# Design review: an antibody Fv against a Methylophaga transcriptional regulator

The starting design is an antibody Fv set against a largely helical site on a transcriptional regulator from an unclassified Methylophaga. All structures and outcomes here come from computation, not experiment.

Target, possibly one domain of the protein: MKPVNPIDKAIKLAGSQTELARLSDISQAAIWKMAKGHSRCSAESAVKIEKALNGAITRHELRPDLFDAVTAA

Starting design: VH: EVQLQQSGPELVKPGASVKMSCKASGYIDPEAQMHWVKQKPGQGLEWIGYINPLVNITKYNEKFKGKATLTSDKSSSTAYMELSSLASEDSAVYYCARTDVDFQIAYWGQGTLVTVSA VL: NIMMTQSPSSLAVSAGEKVTMSCKSSQSLYDNYTDKYSLAWYQQKPGQSPKLLIYWASTRASGVPDRFTGSGSGTDFTLTISSVQAEDLAVYYCHQNYDGNTFGGGTKLEIK

Folding the sequences together gives this model.
């Protein structure tokens, strides 16, 4: 199965949805809703997830409509 | 098939530190966590913590914060645990164990015996 | 912190008998992302490393004989060995990885 939803990638990197919630300080319920496509990842949540995973998934990957890719200028 | 080979037994004095290793070979899931587990003689299993080298995240059982330090070397597929300020209650077998694709702790090393003796 | 309580602490049975042992968690282990219970059982034979037997409460790990059955839901879980064999002499640990990681205290199985 290829990762289509970046939240599924984030959950896998964390090891579980509960661990992602703990690492990012986002509720487990909010993580679940984002993973199932029932809600959109907010700008704040995108930043929290990126920080929690030390950049292994970026805010640009989570919300490309809100954040530019961070590359050398 | 993943295999985990741990470093040999350690006989150490109270107050010293020890650093043990756990080398993974065979198929290595890059997202896998390496866990560490303590077992005192004749007693049960106690979870110490894990390291995920891909994302450079460590988590510790609160009981072991300040006692155990988990590191890794991705180029050699080796994880390390350092135990500091050793005391008699630290005498135990220490296992490394690695998660599978379903994040179950499925692959276990043979254990490293640490004996703290004056 | 999720606490894990196993019972009994030890038991002895004759070969061929059926054995059940209990594991209780201080909160539900249901993970609505995987739709599984985050509960595993491990076997540790004398002098050996632990070996994963059952995960997701009822899924046998590869190579585990059919006589080992995991069951339960919510906070109450059971490991059943339908016809105990001499090589089943071990301590059995339950483990949760729903939130953090916790092993139960173990159930020691002896074969008469």
């Amino acid at each position: 199965m290829k990762p289509v939803n970046p939240i599924d990638k984030a959950i896998k990197l964390a090891g579980s949805q509960t661990e992602l919630a703990r690492l990012s300080d986002i509720s487990q319920a909010a993580i679940w809703k984002m993973a199932k496509g029932h809600s959109r990842c907010s700008a704040e949540s995108a930043v929290k997830i990126e920080k929690a995973l030390n950049g292994a998934i970026t805010r640009h990957e989570l919300r490309p409509d809100l954040f530019d890719a961070v590359t050398a200028a | 098939e993943v295999q985990l080979q741990q470093s040999g037994p350690e006989l150490v004095k109270p107050g010293a530190s020890v650093k043990m290793s756990c080398k993974a070979s065979g198929y290595i899931d890059p997202e896998a966590q390496m866990h560490w587990v303590k077992q005192k003689p004749g007693q049960g299993l106690e979870w110490i913590g894990y390291i995920n080298p891909l994302v450079n995240i460590t988590k510790y059982n609160e009981k072991f914060k300040g006692k155990a330090t988990l590191t890794s070397d991705k180029s050699s597929s080796t994880a390390y645990m350092e135990l500091s300020s050793l005391a008699s209650e630290d005498s135990a077998v220490y296992y490394c164990a690695r998660t599978d694709v379903d994040f179950q702790i499925a692959y276990w090393g043979q254990g490293t015996l640490v004996t703290v003796s004056a | 912190n999720i606490m894990m309580t196993q019972s009994p602490s030890s038991l002895a049975v004759s070969a061929g008998e059926k054995v059940t042992m209990s594991c209780k968690s201080s909160q539900s282990l249901y993970d609505n992302y995987t739709d599984k219970y985050s509960l595993a059982w491990y076997q540790q034979k004398p002098g050996q490393s632990p070996k994963l037997l059952i995960y997701w409460a009822s899924t046998r790990a590869s190579g585990v004989p059919d006589r080992f059955t995991g069951s339960g839901s919510g906070t109450d879980f059971t490991l059943t060995i339908s016809s105990v064999q001499a090589e089943d002499l071990a301590v059995y640990y339950c483990h949760q990885n729903y939130d953090g990681n916790t092993f139960g205290g173990g159930t020691k199985l002896e074969i008469k």

Numbering is sequential along each chain. Binder residues are marked VH or VL, and unmarked residues are the target's.

VH E31 lies against K12 and L13, forming a salt bridge with the lysine, while VH F103 covers K12 and G15. CDR-H2 runs across L13, L23 and L53. On the light-chain side, CDR-L1 meets D8, I11, Q17, W32 and A35, and CDR-L3 touches T18.

## 1. VH E31L + F103M

For the binder carrying VH E31L + F103M, association is predicted to be favored over the starting design. VH L31 gives up the salt bridge but stays against K12 and L13, and VH D29 now pairs with K12. In CDR-H3, VH M103 keeps K12 and loses G15. Leucine plausibly suits L13 and the hydrocarbon stem of K12, though the changes cannot be credited separately. This becomes the working design.

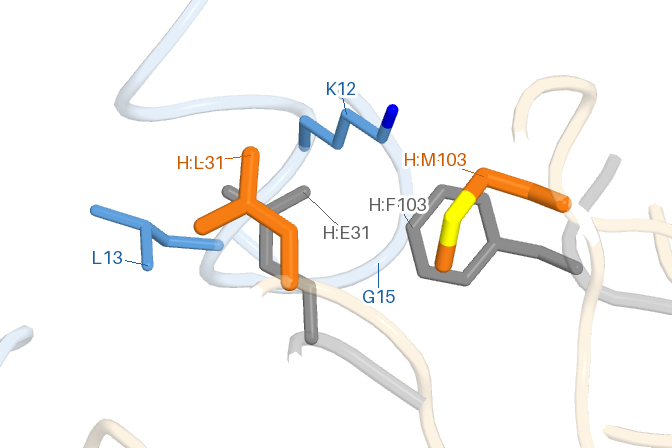
VH E31L + F103M beside K12, L13 and G15, with old side chains gray, new ones orange and target residues blue. These views use one predicted model apiece and draw its polar contacts as dashes; some don't hold up in repeat predictions, and the text doesn't count them.

## 2. VH D29S with VL Y98L + D99S

Following VH D29S and VL Y98L + D99S, the binder is expected to bind much less tightly. VH S29 cannot keep the K12 salt bridge, VL L98 loses the tyrosine's hydrogen bond to Q28, and VL S99 drops a faint contact with T18. Leaving K12 without its charged partner is a plausible cause. The variant is set aside.

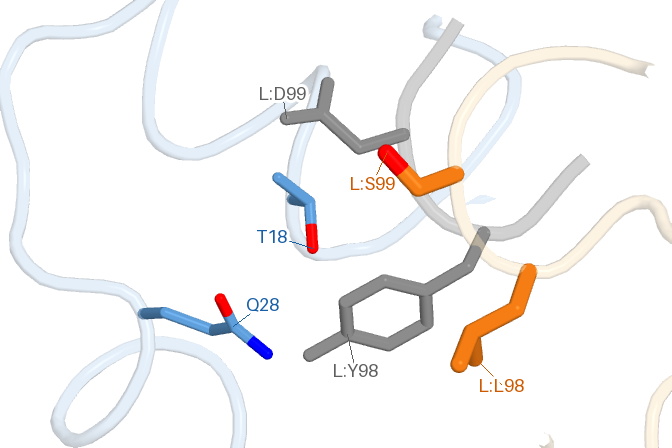
VL Y98L + D99S with T18 and Q28.

## 3. VH Y50G + I57V + K59T

As for VH Y50G + I57V + K59T, the binder ends up binding about as well as before in the prediction. VH G50 loses the hydrogen bond to the A14 backbone, while VH V57 still reaches L23 and L53. VH T59 trades a salt bridge with E19 for a hydrogen bond and removes a positive charge near R22. Losses and gains may cancel, and the working design stays.

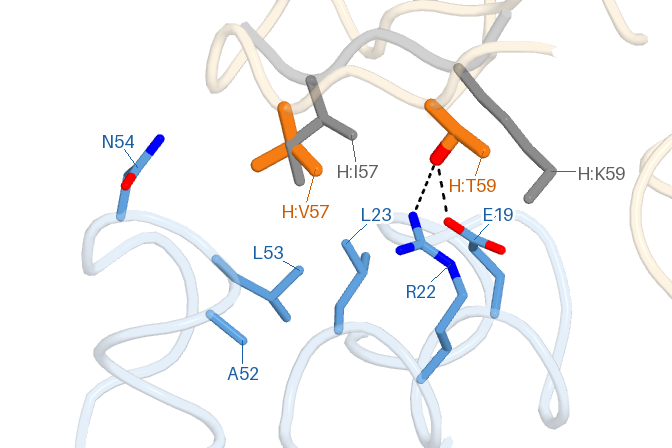
VH I57V + K59T with E19, R22, L23 and L53.

## 4. VH L31D with VL D31T + Y33F

VH L31D and VL D31T + Y33F sharply weaken predicted binding, leaving no reliable pose. Aspartate replaces the leucine on K12 and L13, VL D31T alters a hydrogen-bond partner of Q17, and VL Y33F removes the hydroxyl serving D8. Any of these could matter, and none is kept.

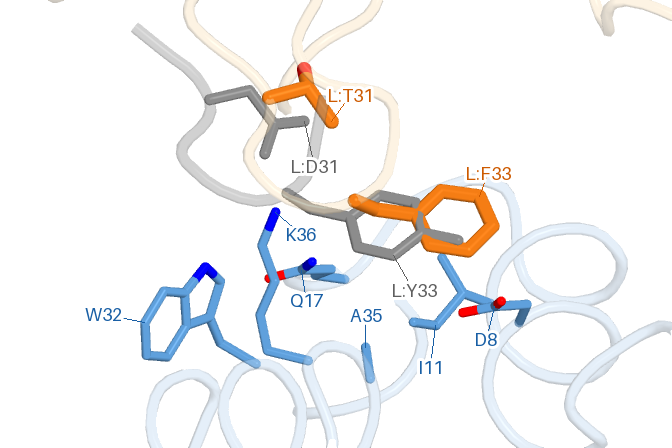
VL Y33F + D31T with D8, I11, Q17, W32, A35 and K36.

## 5. VH V55A + V101E

With VH V55A + V101E, the binder is modelled to grip the target better. VH A55 loses the valine's contact with L13 but retains its backbone hydrogen bond to N54, and VH E101 likewise retains one to K12. VH N52 now rests on L13, VH L31 reaches K9, and VH M103 reaches G15. The smaller alanine may let its neighbors settle closer, and glutamate may suit the nearby lysines, although it forms no salt bridge. Both carry forward.

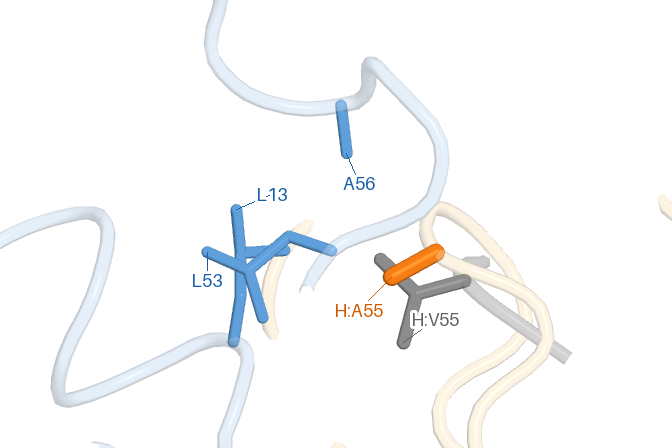
VH V55A with L13, L53 and A56.

## 6. VH L31W + A55L

For the binder carrying VH L31W + A55L, computed association is strongly disfavored relative to the working design, and its placement is uncertain. Both changes add bulk, one against K9, K12 and L13 and the other where the backbone bonds to N54. Crowding is a reasonable inference, and the variant is dropped.

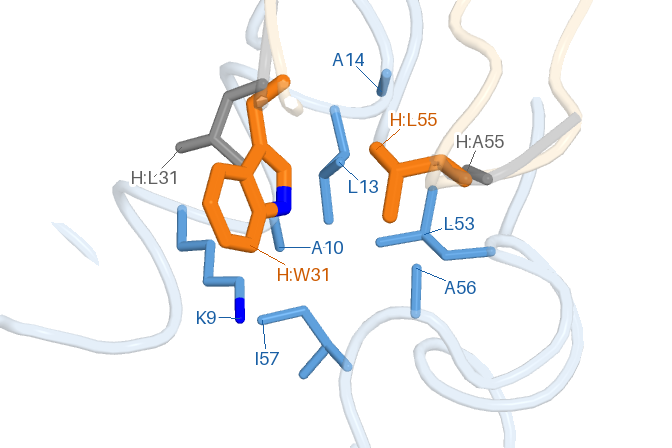
VH L31W + A55L laid onto the earlier design's pose, near K9, L13, L53 and A56.

## 7. VH A32G + Q33L + I57V

Following VH A32G + Q33L + I57V, the binder is predicted to bind more tightly. VH Q33 only grazed the stretch from K12 to G15, whereas VH L33 sits on G15, where the absent side chain leaves room for a nonpolar group. VH V57 keeps L53 and releases L23, and VH position 32 makes no lasting contact either way. The leucine is a plausible contributor but is not tested alone. All three join the working design.

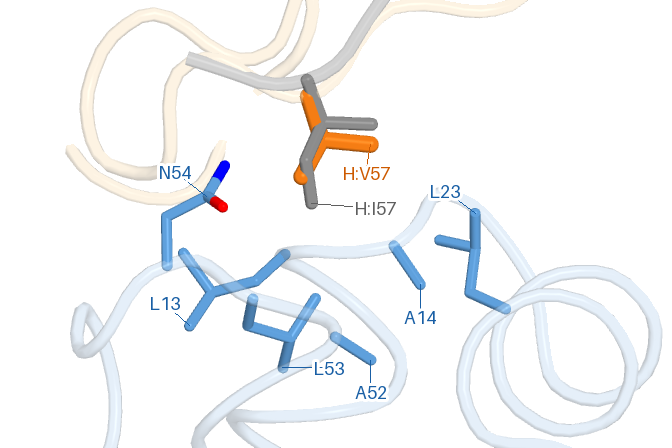
VH I57V with L13, L23, L53 and N54.

## 8. VH D29N with VL N32D + Y33F

As for VH D29N and VL N32D + Y33F, the binder ends up with far worse predicted binding. Neutral VH N29 loses the K12 salt bridge. VL D32 stays on W32 but loses the hydrogen bond to Q17, and VL F33 keeps its packing on I11, Q17 and A35 without bonding to D8. Similar shapes apparently cannot replace these polar interactions, so the changes are discarded.

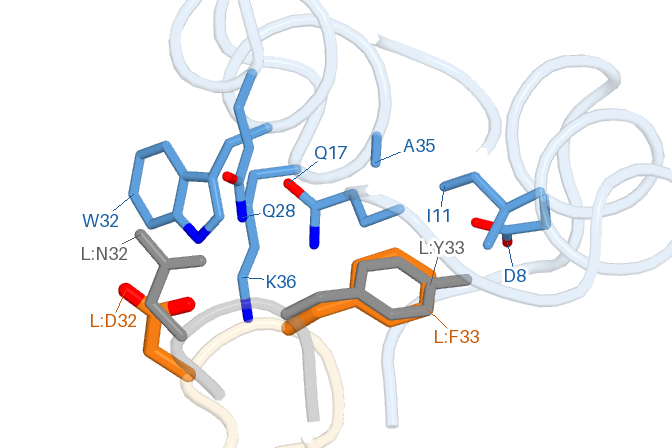
VL Y33F + N32D with D8, I11, Q17, W32 and A35.

## 9. VH L31N + L33D

The computed effect of VH L31N + L33D is to weaken binding greatly, and no dependable complex emerges. The leucines covered K9, K12, L13 and G15. Their polar replacements would probably pay to shed water there while offering less nonpolar surface. Both leucines stay.

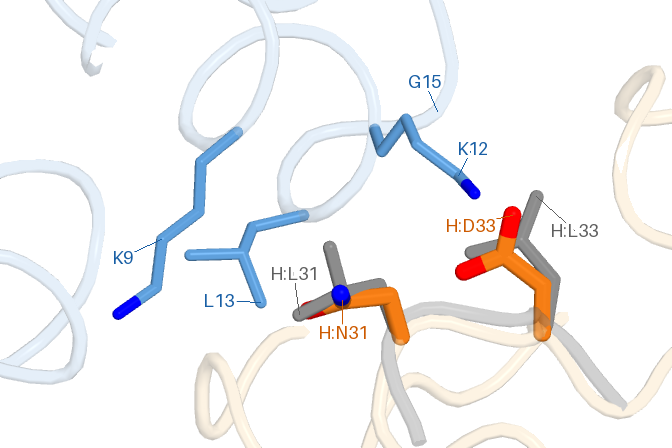
VH L31N + L33D laid onto the earlier design's pose, with K9, K12, L13 and G15.

## 10. VH L33S + A55R

With VH L33S + A55R, the binder is expected to grip much worse, and its pose is unresolved. Serine offers less cover for G15. Arginine puts a long, charged side chain where alanine now nestles against L13 and L53, probably a poor match in both size and polarity. Neither is adopted.

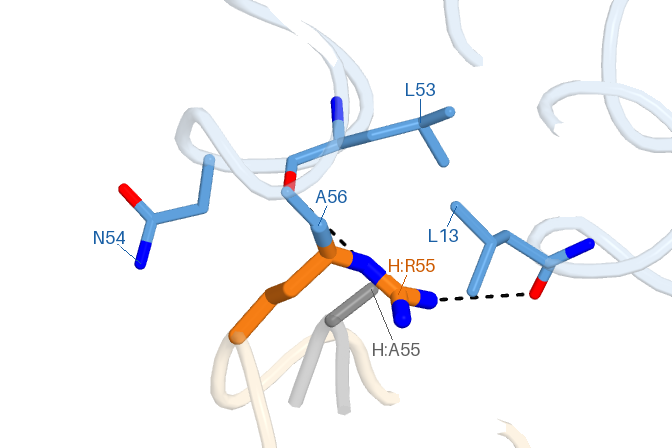
VH A55R with L13, L53, N54 and A56.

## 11. VH Y50K + N56P

For the binder carrying VH Y50K + N56P, predicted association is heavily disfavored, with no trustworthy placement. VH Y50 bonded to the A14 backbone and lay on G15, while VH N56 only brushed N54. Since glycine was tolerated at VH position 50 in variant 3, a buried lysine charge or a proline-distorted loop seems likelier than the missing tyrosine alone. The working design stands.

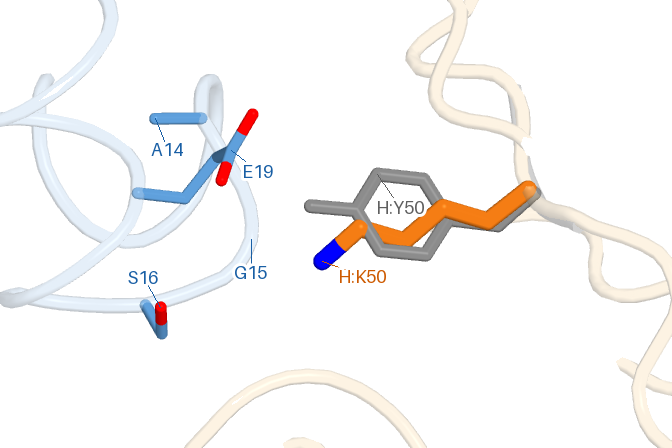
VH Y50K laid onto the earlier design's pose, with A14, G15, S16 and E19.

## 12. VH N52M + M103E

Following VH N52M + M103E, the binder is modelled to bind far less tightly and finds no convincing pose. Methionine cannot reproduce the hydrogen bond from VH N52 to the L13 backbone. Glutamate at VH position 103 might seem to complement K12, but it replaces nonpolar cover over K12 and G15. The pair is dropped.

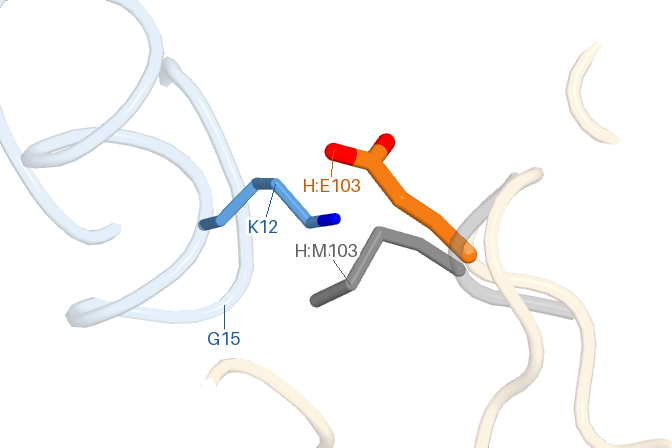
VH M103E laid onto the earlier design's pose, with K12 and G15.

## 13. VL Y98L + D99N

As for VL Y98L + D99N, predicted binding ends up about the same. Both positions merely skim T18, before and after, suggesting that they contribute little here. Tolerance of VL Y98L also points toward VH D29S as the trouble in variant 2, though the background and the change at VL position 99 differ. The working design is retained.

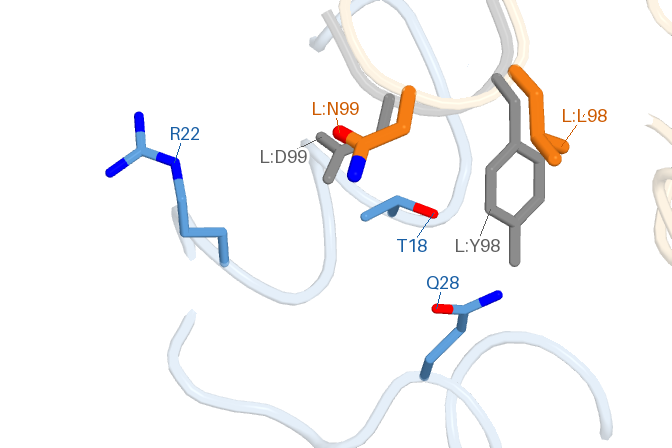
VL Y98L + D99N with T18, R22 and Q28.

## 14. VH M103G with VL N32S

VH M103G and VL N32S are computed to weaken binding severely. Glycine abandons K12 and G15. The shorter VL S32 still hydrogen-bonds to W32 but no longer lies against it or reaches Q17, and VH V57 also loses L53. Reduced coverage by both chains probably explains the result, and neither change is kept.

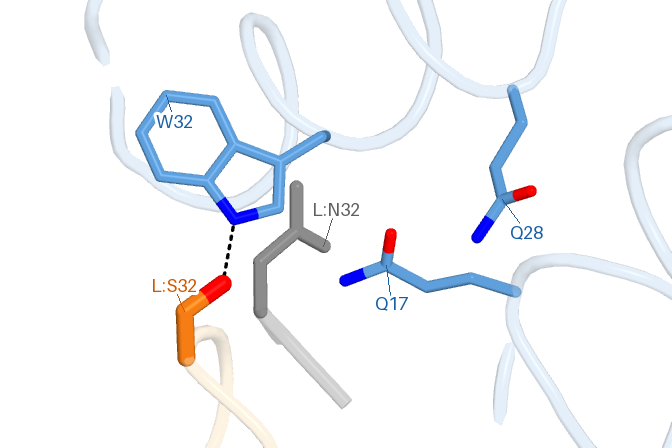
VL N32S with Q17, Q28 and W32.

## 15. VH L31R with VL N32V

With VH L31R and VL N32V, the binder is predicted to grip far worse, and it adopts a different pose. VH R31 leaves the leucine's patch for A56 and a salt bridge with E61, while sitting near the like charge of K9. VL V32 loses Q17 and W32 and only grazes K36. The new salt bridge apparently cannot compensate, and the variant is set aside.

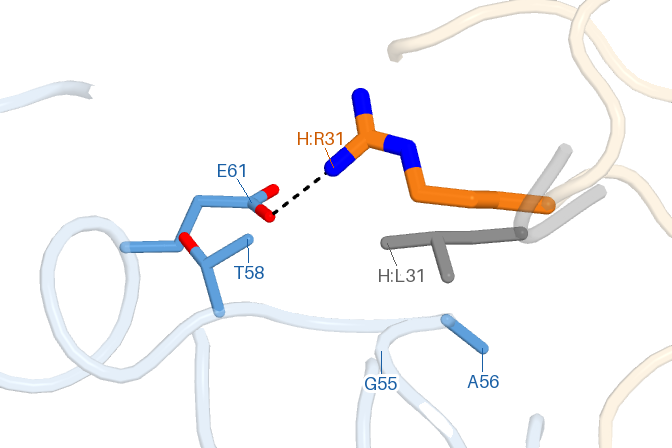
VH L31R with G55, A56, T58 and E61, the old binder laid onto the new pose.

## The final design

The best design is variant 7, carrying VH E31L + A32G + Q33L + V55A + I57V + V101E + F103M with VL unchanged. It is predicted to bind far better than the start, with a confidently modelled interface.

Final design: VH: EVQLQQSGPELVKPGASVKMSCKASGYIDPLGLMHWVKQKPGQGLEWIGYINPLANVTKYNEKFKGKATLTSDKSSSTAYMELSSLASEDSAVYYCARTDEDMQIAYWGQGTLVTVSA VL: NIMMTQSPSSLAVSAGEKVTMSCKSSQSLYDNYTDKYSLAWYQQKPGQSPKLLIYWASTRASGVPDRFTGSGSGTDFTLTISSVQAEDLAVYYCHQNYDGNTFGGGTKLEIK

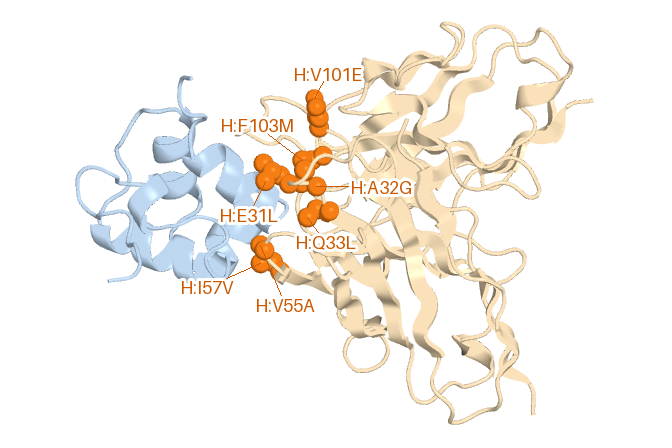
The whole final complex, with the target pale blue, the binder pale orange and side chains that differ from the start as orange spheres.

## What this target wants

Changes always came in groups, so preferences at single positions are inferences. The predictions favor moderately sized nonpolar side chains over K9, K12, L13 and G15, supplied by VH L31, L33 and M103, with acidic VH D29 pairing with K12. Around L13 and L53 they favor compact VH A55 and V57, with VH N52 bonding to the L13 backbone. In CDR-L1 they favor VL N32 for Q17 and W32, and VL Y33 for its ring against I11 and A35 and its hydroxyl toward D8.

VL positions 98 and 99 appear more forgiving, as does VH position 59. The predictions argue against neutralizing VH D29, putting short polar or positively charged residues in place of the CDR-H1 leucines, stripping or charging VH M103, adding large side chains at VH positions 31 and 55, and removing the hydrogen-bonding groups of VL N32 and Y33.